The target was ribosome maturation factor RimM from a Saprospiraceae bacterium, possibly just one domain of it: MDEFIAIGHTQKPHALTGELKVFVEEAYLEDFLQAPMVFLDLKGQKLPFFVEQVRGEGAMIVAFEDINSREDAEKISKKELFIRQQDLIPDTERQLPVKDLEYSDYIGFQIQDTQLGAVGVIEDIAELPQQEMAVVQYKEKEILIPLNQTWIVEVLEQQRIVLMDLPEGLLDL

The starting design was a 76-residue minibinder: NGMTEEELEAEVEQLAAIFDALMAQMLRLFEEMYEAGAAGDNRRFREARAERRRVKAVFKTFRKRFFKVVFEWLDR

Predicted complex (target, then binder):
């Protein structure tokens, strides 16, 4: 049922915290960074892992959730790395460089809708597998607004506004 | 103690299937939140969000067990 695409491999542990150096082929780097989970081949089985954090400017250093010691990191070192084919970014969506990828920088910005006007201020960013959500107080209720490129018309950084074209009815909660 | 490599491998396979099912449930609940929001159905939205938060907490606890078993299996 699941088809797996080889995208790279884990290398040696980094530090004592459970982080690992990871190689990802450039063609799949965007997919790796956005996938809800990645898979390592461990003794012939493809097993799922969550990427908690990626850092480093040359070599990628990856923190996996639930991998919290150098000893555990050593057990998953030098393993082939996969992503499910269903988790690949469709070619129609790969062209996302126009918007800033660091939505946490927009905490404090106001979301405005092209039809409704002012919606509310982004108070936090909630993490979801393939989409970050703005946490906004709207009419005295906390709502989650997907921050996806399809709905973002423009980010007006000087005015601190995220202009969106939200689906009808989304805010009528 | 006492579990063979084959018994641990079978448990890993079972737990991996549960991992996948919990991820699918989280995705379905997110889709439910989106659909309820688009329909203006406030109660449906809040119920889905609350359920998703509960499933997320269960999933986090489950992942600890999952990796404990995986690492025991890898040590064999």
């Amino acid at each position: 049922m699941d088809e797996f695409i080889a995208i790279g491999h884990t290398q040696k542990p980094h530090a004592l915290t459970g982080e690992l150096k990871v190689f990802v082929e450039e063609a799949y780097l965007e997919d790796f960074l956005q996938a809800p989970m990645v898979f390592l081949d461990l003794k012939g089985q493809k097993l799922p892992f969550f990427v908690e954090q990626v850092r480093g400017e040359g070599a990628m250093i990856v923190a996996f959730e639930d991998i919290n010691s150098r000893e555990d990191a050593e057990k998953i070192s030098k393993k082939e790395l996969f992503i499910r084919q269903q988790d690949l970014i469709p070619d129609t969506e790969r062209q996302l460089p126009v918007k800033d990828l660091e939505y946490s920088d927009y905490i404090g910005f106001q979301i405005q809708d092209t039809q409704l006007g002012a919606v509310g201020v982004i108070e936090d960013i909630a993490e979801l597998p393939q989409q970050e959500m703005a946490v906004v107080q709207y009419k005295e209720k906390e709502i989650l607004i997907p921050l996806n490129q399809t709905w973002i018309v423009e980010v007006l950084e000087q005015q601190r506004i995220v202009l969106m074209d939200l689906p009808e009815g989304l805010l009528d909660l | 103690n006492g579990m063979t490599e084959e018994e641990l491998e079978a448990e890993v396979e079972q737990l991996a299937a549960i991992f996948d099912a919990l991820m699918a449930q989280m995705l379905r609940l997110f889709e439910e939140m989106y659909e309820a929001g688009a329909a203006g159905d406030n109660r449906r939205f809040r119920e889905a969000r609350a359920e998703r938060r509960r499933v997320k907490a269960v999933f986090k606890t489950f992942r600890k067990r999952f990796f404990k078993v995986v690492f025991e299996w890898l040590d064999r």

The site centred on a RimM strand carrying Leu47, Pro48 and Phe49, with Phe50 just beyond it. The binder's first helix ran from RimM's Lys43 and Gln45 toward Pro36 and Met37. Its second helix covered the same strand and reached the target's acidic Glu65 and Asp66, along with a patch formed by Ile67, Asp72, Lys75 and Ile76.

Each mutant below was made from the running best and ranked against it, and all substitutions were in the binder. Every structure and outcome is a computed prediction, with no experimental check.

## Mutant 1: Phe19Leu and Arg63Asn

Phe19 lay against RimM's Met37, Pro48 and Phe50, while Arg63 touched Phe50 and formed salt bridges with Glu65 and Asp66. With both replaced, predicted binding was about the same, so the start remained the running best. In a shifted pose, Leu19 kept only Phe50, and Asn63 hydrogen-bonded to Asp66 and the Glu65 backbone. A flat result for a pair can mean either harmless substitutions or opposing effects.

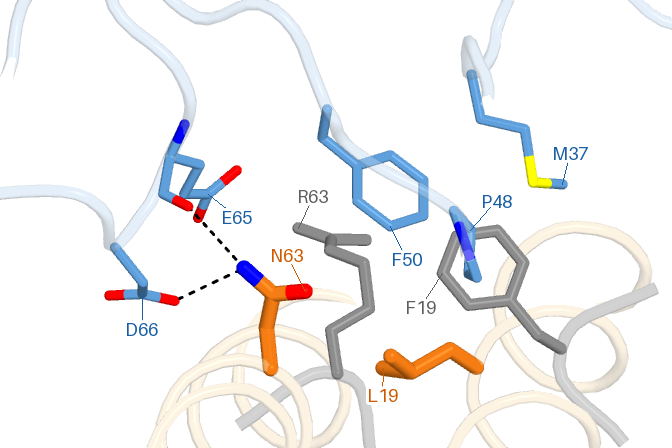
Phe19Leu and Arg63Asn, with old side chains gray, new ones orange, and RimM's Met37, Pro48, Phe50, Glu65 and Asp66 blue. Throughout, dashed lines are the polar contacts of just the one model drawn; the text follows the consensus of the predictions, so the two can differ.

## Mutant 2: Glu5Tyr

Glu5, early in the first helix, made a salt bridge with RimM's Lys43. Tyrosine left predicted affinity essentially unchanged. Its ring rested on the target's Lys43 and Gln45, and the binder moved, gaining backbone hydrogen bonds to Lys43 while losing hydrogen bonds to Gln45. The exchange may have been roughly even.

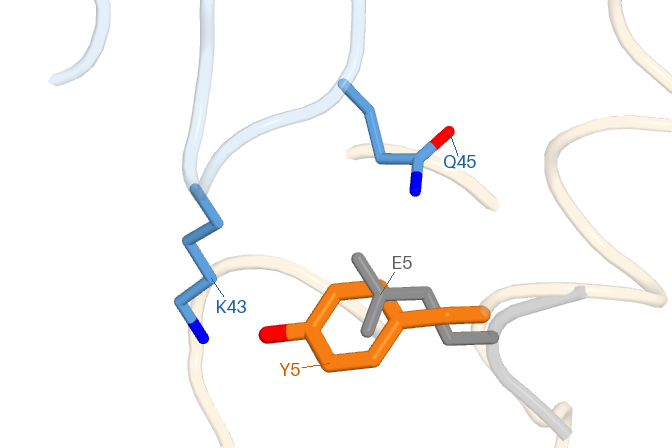
Glu5Tyr beside RimM's Lys43 and Gln45, with the old binder laid onto the new pose.

## Mutant 3: Met23Phe and Arg46Trp

Met23 touched RimM's Pro36, Met37 and Phe50, whereas Arg46 had no steady partner. The predicted effect was neutral. Phe23 retained only Pro36, and Trp46 found no lasting contact. New packing elsewhere, including binder Leu8 on target Gln45, may have compensated.

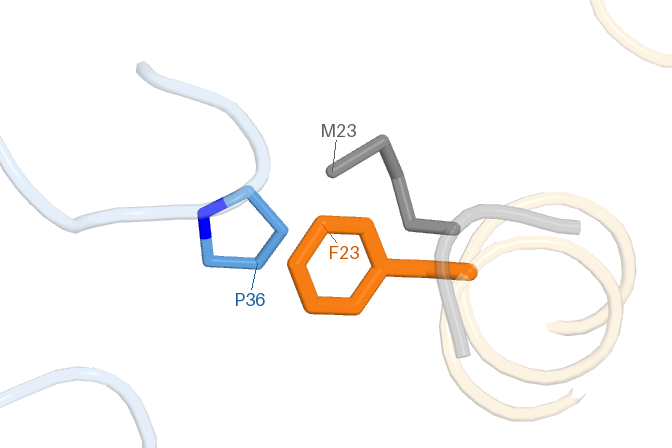
Met23Phe beside RimM's Pro36, with the old binder laid onto the new pose.

## Mutant 4: Phe45Glu and Arg49Tyr

Neither Phe45 nor Arg49, both in the binder's second helix, consistently touched RimM. Predicted binding hardly changed. The pose shifted, but the new side chains made no steady contact either, which probably explains the tolerance.

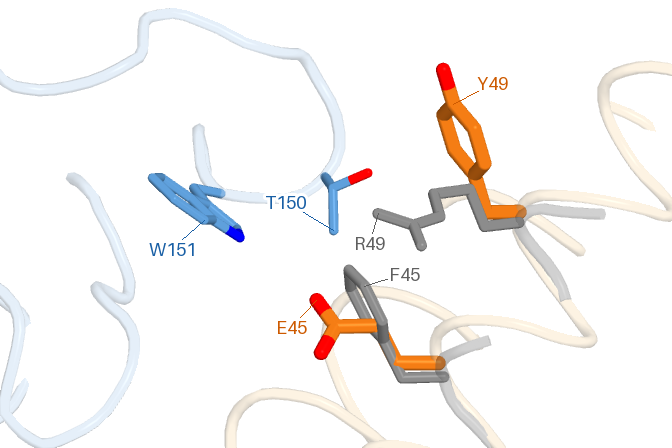
Phe45Glu and Arg49Tyr with RimM's Thr150 and Trp151, shown in the new pose.

## Mutant 5: Ala38Asn and Trp73Glu

Ala38 had no regular contact, but Trp73 lay against RimM's Leu42, Lys43 and Gln45 and made a backbone hydrogen bond to Lys43. Predicted binding was far weaker, and the binder could not be placed reliably. Losing the broad tryptophan ring was the likelier cause, although this pair did not isolate it.

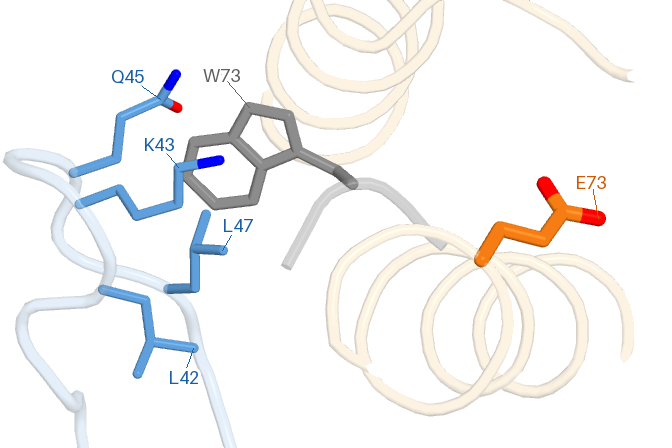
Trp73Glu laid onto the earlier pose, with RimM's Leu42, Lys43, Gln45 and Leu47.

## Mutant 6: Phe19Leu

This time Phe19, which touched RimM's Met37, Pro48 and Phe50, was replaced alone. Predicted affinity increased greatly, and the mutant became the running best. Leu19 touched only Phe50, but the binder shifted, bringing its Met23 onto the target's Pro129 and its Phe45 onto Leu144. The smaller side chain may have let the helices settle more favorably. By comparison, Arg63Asn appeared to have cancelled this benefit in mutant 1.

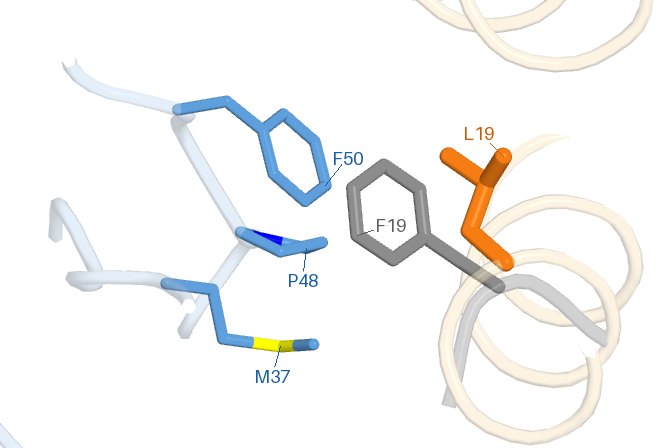
Phe19Leu beside RimM's Met37, Pro48 and Phe50.

## Mutant 7: Arg52Ile and Phe71Gln

In the new pose, Arg52 touched RimM's Leu128, and Phe71 covered its Ile67, Asp72, Lys75 and Ile76. The predicted effect of the pair was negative. Ile52 made no steady contact, while Gln71 touched Asp72 and hydrogen-bonded to Lys75 but lost the target's isoleucines. A polar amide was plausibly a poor match for them, though either substitution could have contributed.

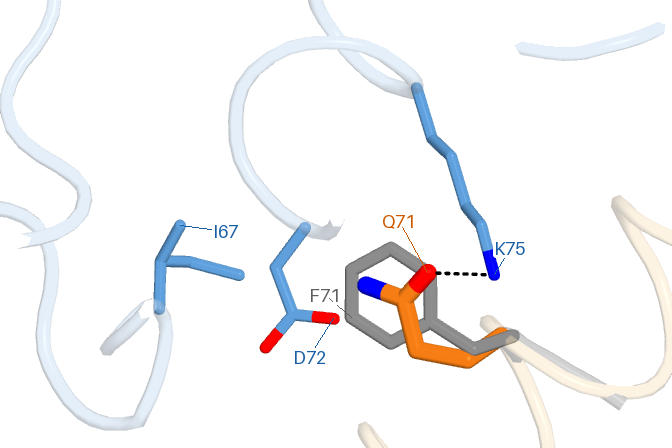
Phe71Gln with RimM's Ile67, Asp72 and Lys75, shown in the new pose.

## Mutant 8: Trp73Asp

Trp73 now spanned RimM's Leu42, Lys43, Gln45 and Leu47. With aspartate there, predicted affinity decreased sharply, and no dependable pose emerged. This single substitution showed that the position mattered, probably because a short, charged side chain cannot cover the surface that tryptophan buries.

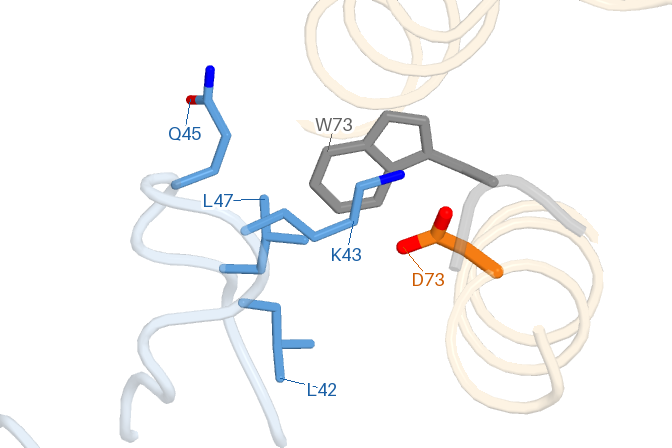
Trp73Asp laid onto the earlier pose, with RimM's Leu42, Lys43, Gln45 and Leu47.

## Mutant 9: Trp73Asp and Leu74Asp

Here Trp73 was replaced along with its neighbor Leu74, which also touched RimM's Leu42 and Lys43. The pair was expected to reduce affinity severely, and the binder's placement was uncertain. Nearby target lysines apparently could not make acidic side chains a substitute for hydrophobic packing.

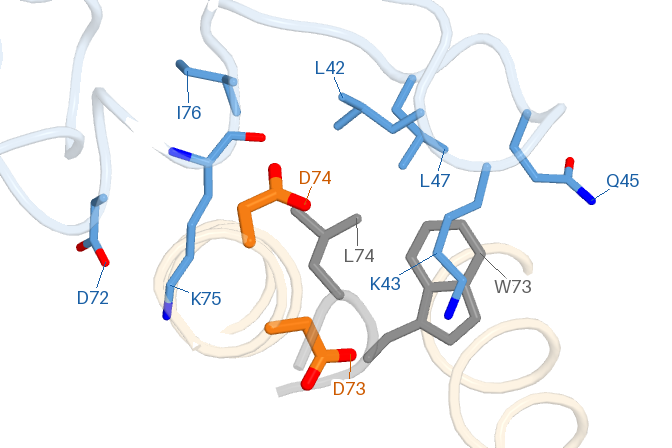
Trp73Asp and Leu74Asp laid onto the earlier pose, with RimM residues including Leu42, Lys43 and Lys75.

## Mutant 10: Met23Trp and Phe66Val

Met23 reached RimM's Pro36, Met37, Phe50 and Pro129, and Phe66 rested on its Leu47 and Pro48. Predicted binding became much weaker. As the pose shifted, Trp23 kept only Pro36, and Val66 touched Pro48 and Phe50 but left Leu47. Too much bulk at position 23, too little at 66, or both could have been responsible.

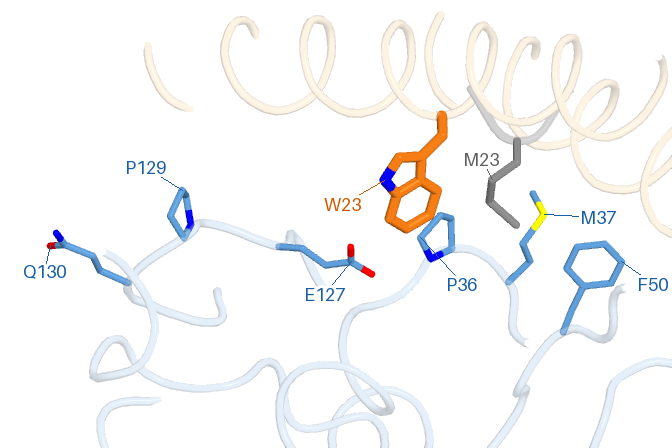
Met23Trp among RimM residues including Pro36, Met37, Phe50 and Pro129.

## Mutant 11: Arg63His

Arg63 lay along RimM's Phe50 and paired its charge with Glu65 and Asp66. Histidine had a strongly negative predicted effect, leaving no trustworthy pose to inspect. Being shorter and mostly uncharged, it may have been unable to span the aromatic ring and the acidic loop.

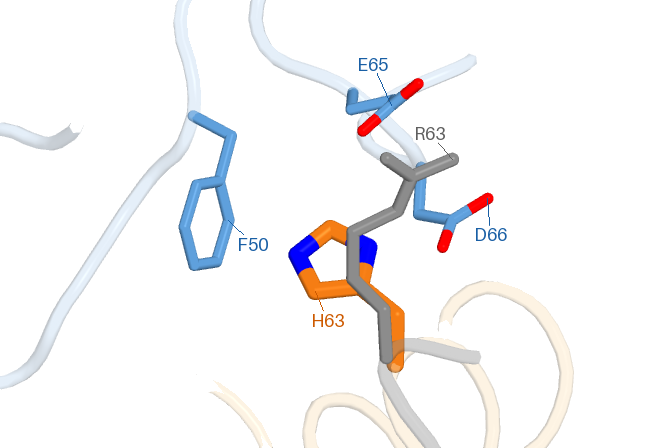
Arg63His beside RimM's Phe50, Glu65 and Asp66.

## Mutant 12: Val12Ile and Phe71Met

Val12 touched RimM's Leu47, and Phe71 occupied the target patch around Ile67 and Ile76. Predicted affinity stayed about level, and the pair was not kept. Ile12 preserved the Leu47 contact, while Met71 touched only the target's Asp72 and Lys75. A long nonpolar side chain thus seemed adequate at 71, even without reaching the isoleucines.

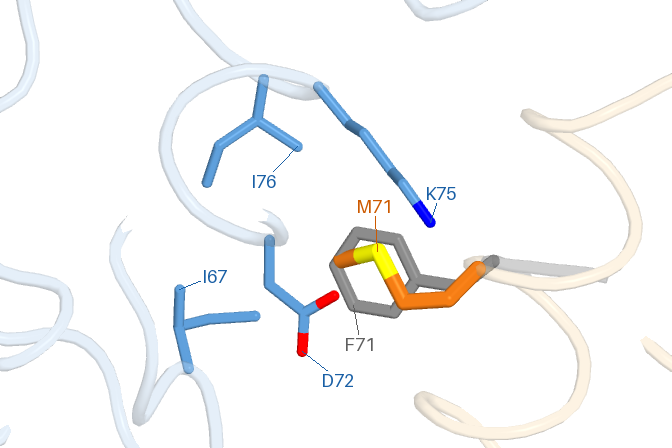
Phe71Met beside RimM's Ile67, Asp72, Lys75 and Ile76.

## Mutant 13: Arg52His and Arg63Glu

Arg52 touched RimM's Leu128, and Arg63 bridged its Phe50, Glu65 and Asp66. Replacing both made little difference to predicted binding, and the running best stood. His52 lost its contact, but Glu63 still lay against the same target residues despite facing like charges. Binder Lys60 formed a salt bridge with Glu65, which may have compensated. Packing against Phe50 perhaps mattered more at position 63 than positive charge did.

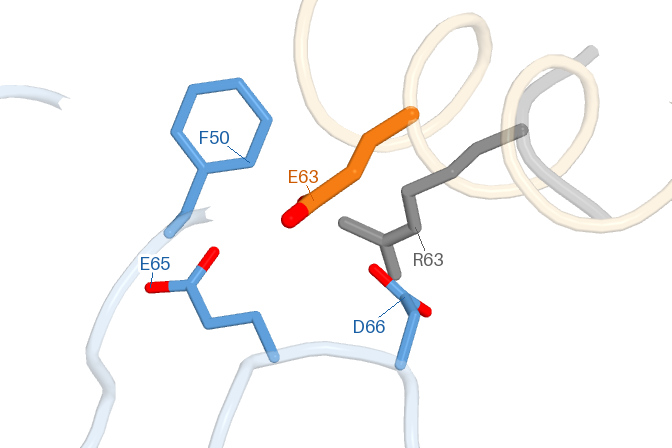
Arg63Glu beside RimM's Phe50, Glu65 and Asp66.

## Mutant 14: Glu13Arg and Phe66Tyr

Glu13 hydrogen-bonded to RimM's Gln45, while Phe66 sat on its Leu47 and Pro48. Predicted binding was stronger, and both substitutions joined Phe19Leu in the running best. In a shifted pose, Arg13 kept the bond to Gln45, and Tyr66 stayed on Pro48 while hydrogen-bonding to its backbone. Adding a polar bond without giving up the ring is an attractive explanation, but neither substitution was tested alone.

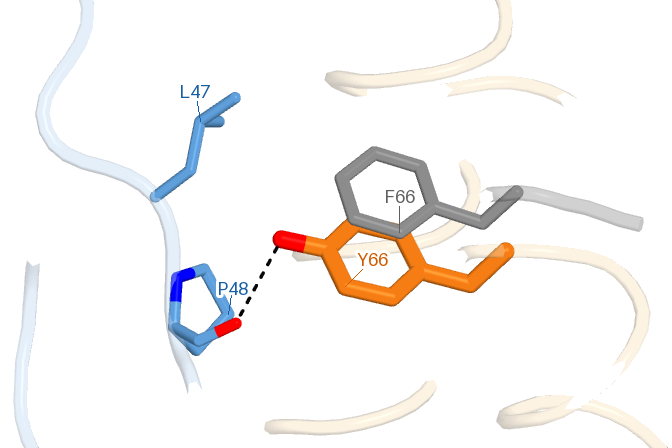
Phe66Tyr beside RimM's Leu47 and Pro48.

## Mutant 15: Arg63Asn and Tyr66Trp

Arg63 still engaged RimM's Phe50, Glu65 and Asp66, and Tyr66 held the target's Pro48. A large decrease in predicted affinity followed, with no reliable binding arrangement. Asparagine had already looked unfavorable at 63, and the bulkier tryptophan lacks tyrosine's hydroxyl, so both may have hurt.

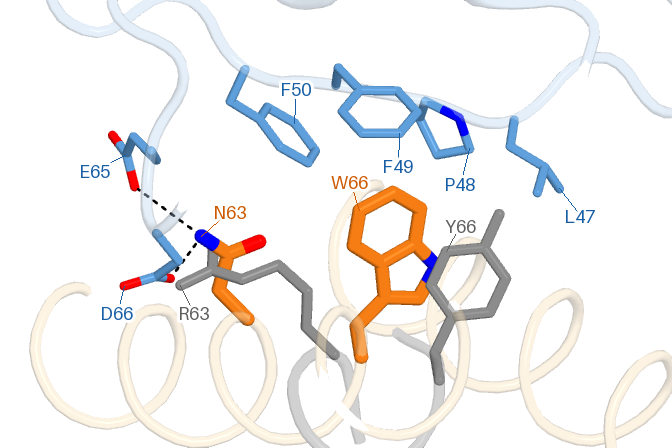
Arg63Asn and Tyr66Trp with RimM's Leu47 to Phe50, Glu65 and Asp66.

## Mutant 16: Met23Ile and Phe67Tyr

Met23 touched RimM's Pro36, Met37 and Phe50, and Phe67 nestled among its Phe49, Phe50, Asp66 and Ile67. The predicted effect was strongly negative. Ile23 kept the same partners, while Tyr67 traded packing on Phe50 for a hydrogen bond to its backbone, and the pose moved. These modest contact changes did not explain so large a loss.

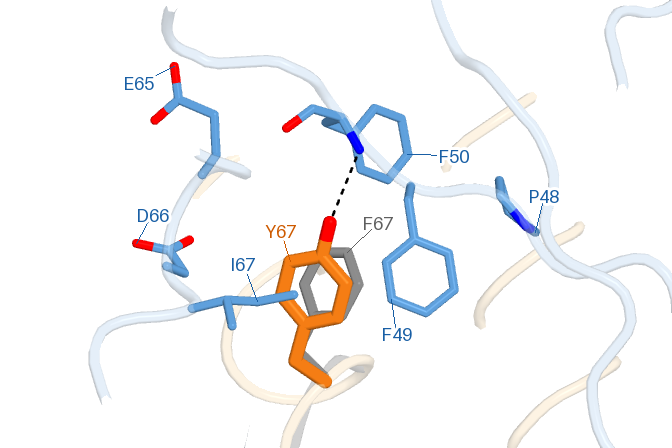
Phe67Tyr with RimM residues including Phe49, Phe50, Asp66 and Ile67, shown in the new pose.

## Mutant 17: Phe71Val

Phe71, lying across RimM's Ile67, Asp72, Lys75 and Ile76, was now replaced by itself. Valine was expected to reduce affinity. It touched only Lys75 in the shifted pose, suggesting that a side chain here needed reach as well as hydrophobicity.

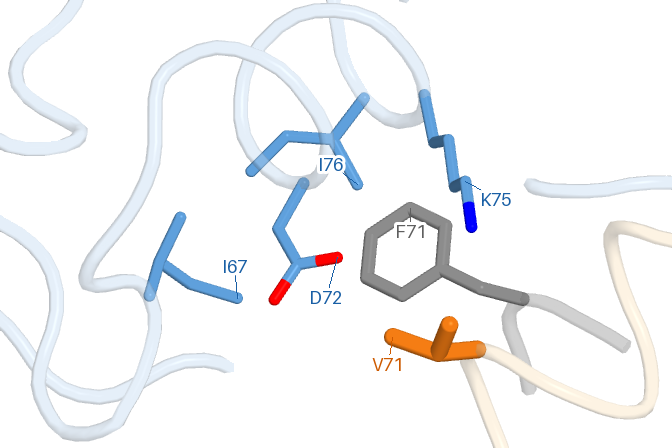
Phe71Val beside RimM's Ile67, Asp72, Lys75 and Ile76.

## Mutant 18: Glu9Leu and Phe30Gly

Glu9 touched and hydrogen-bonded to RimM's Gln45, and Phe30 rested on its Thr114 and Leu163. The predicted effect was positive, and both substitutions were kept. Leu9 lay against Gln45 without the hydrogen bond, and Gly30 had no steady contact. The contacts alone did not account for the gain, and neither substitution could be credited separately.

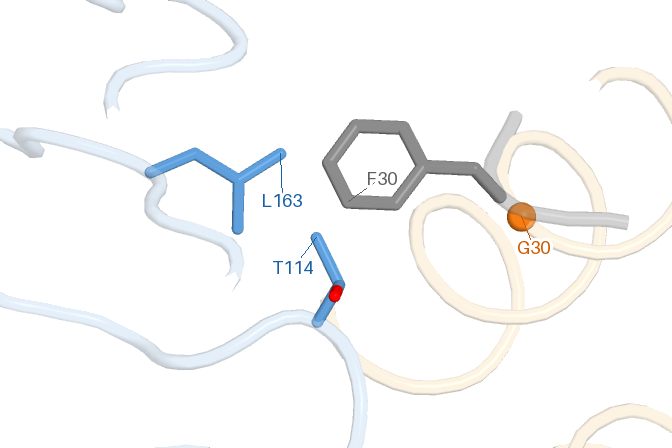
Phe30Gly beside RimM's Thr114 and Leu163.

## The overall best

Mutant 18 ranked highest: NGMTEEELLAEVRQLAAILDALMAQMLRLGEEMYEAGAAGDNRRFREARAERRRVKAVFKTFRKRYFKVVFEWLDR

It carried Glu9Leu, Glu13Arg, Phe19Leu, Phe30Gly and Phe66Tyr. Its predicted binding was far stronger than that of the start, and its interface was modelled with confidence.

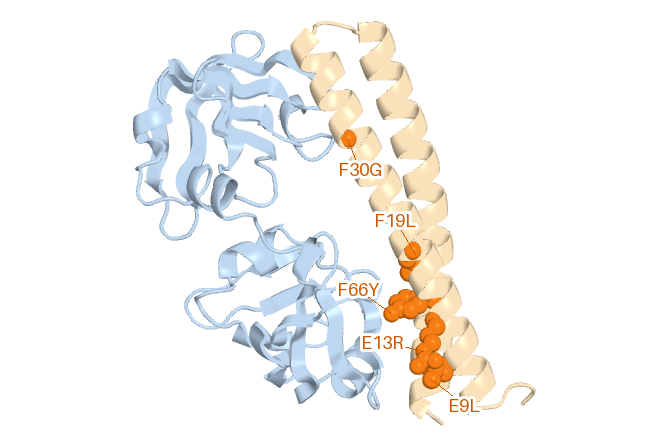
The final complex, with RimM pale blue, the binder pale orange, and side chains that differ from the start as orange spheres.

## What RimM wants from a binder

The predictions favored large hydrophobic side chains along the binder's second helix. Trp73 covered RimM's Leu42 and Leu47, and every mutant with an acid in its place fared far worse. Binder position 71 suited phenylalanine and seemed to accept methionine, whereas valine and a pair containing glutamine were unfavorable. The best design also used Tyr66 to reach the target's Pro48 backbone and retained Phe67 against its Phe49 and Ile67.

Around RimM's Phe50, fit seemed to count for more than bulk. Leucine was strongly preferred to phenylalanine at binder position 19. Methionine was the safest choice at 23, although its alternatives were only tried in pairs. At 63, the predictions favored a side chain that stayed against Phe50: arginine did so while pairing with the acidic loop, and glutamate was tolerated in one pair, but histidine and asparagine were best avoided.

Polar contacts at the edge, such as those that the binder's Glu5, Glu9 and Glu13 made with RimM's Lys43 and Gln45, appeared more open to change.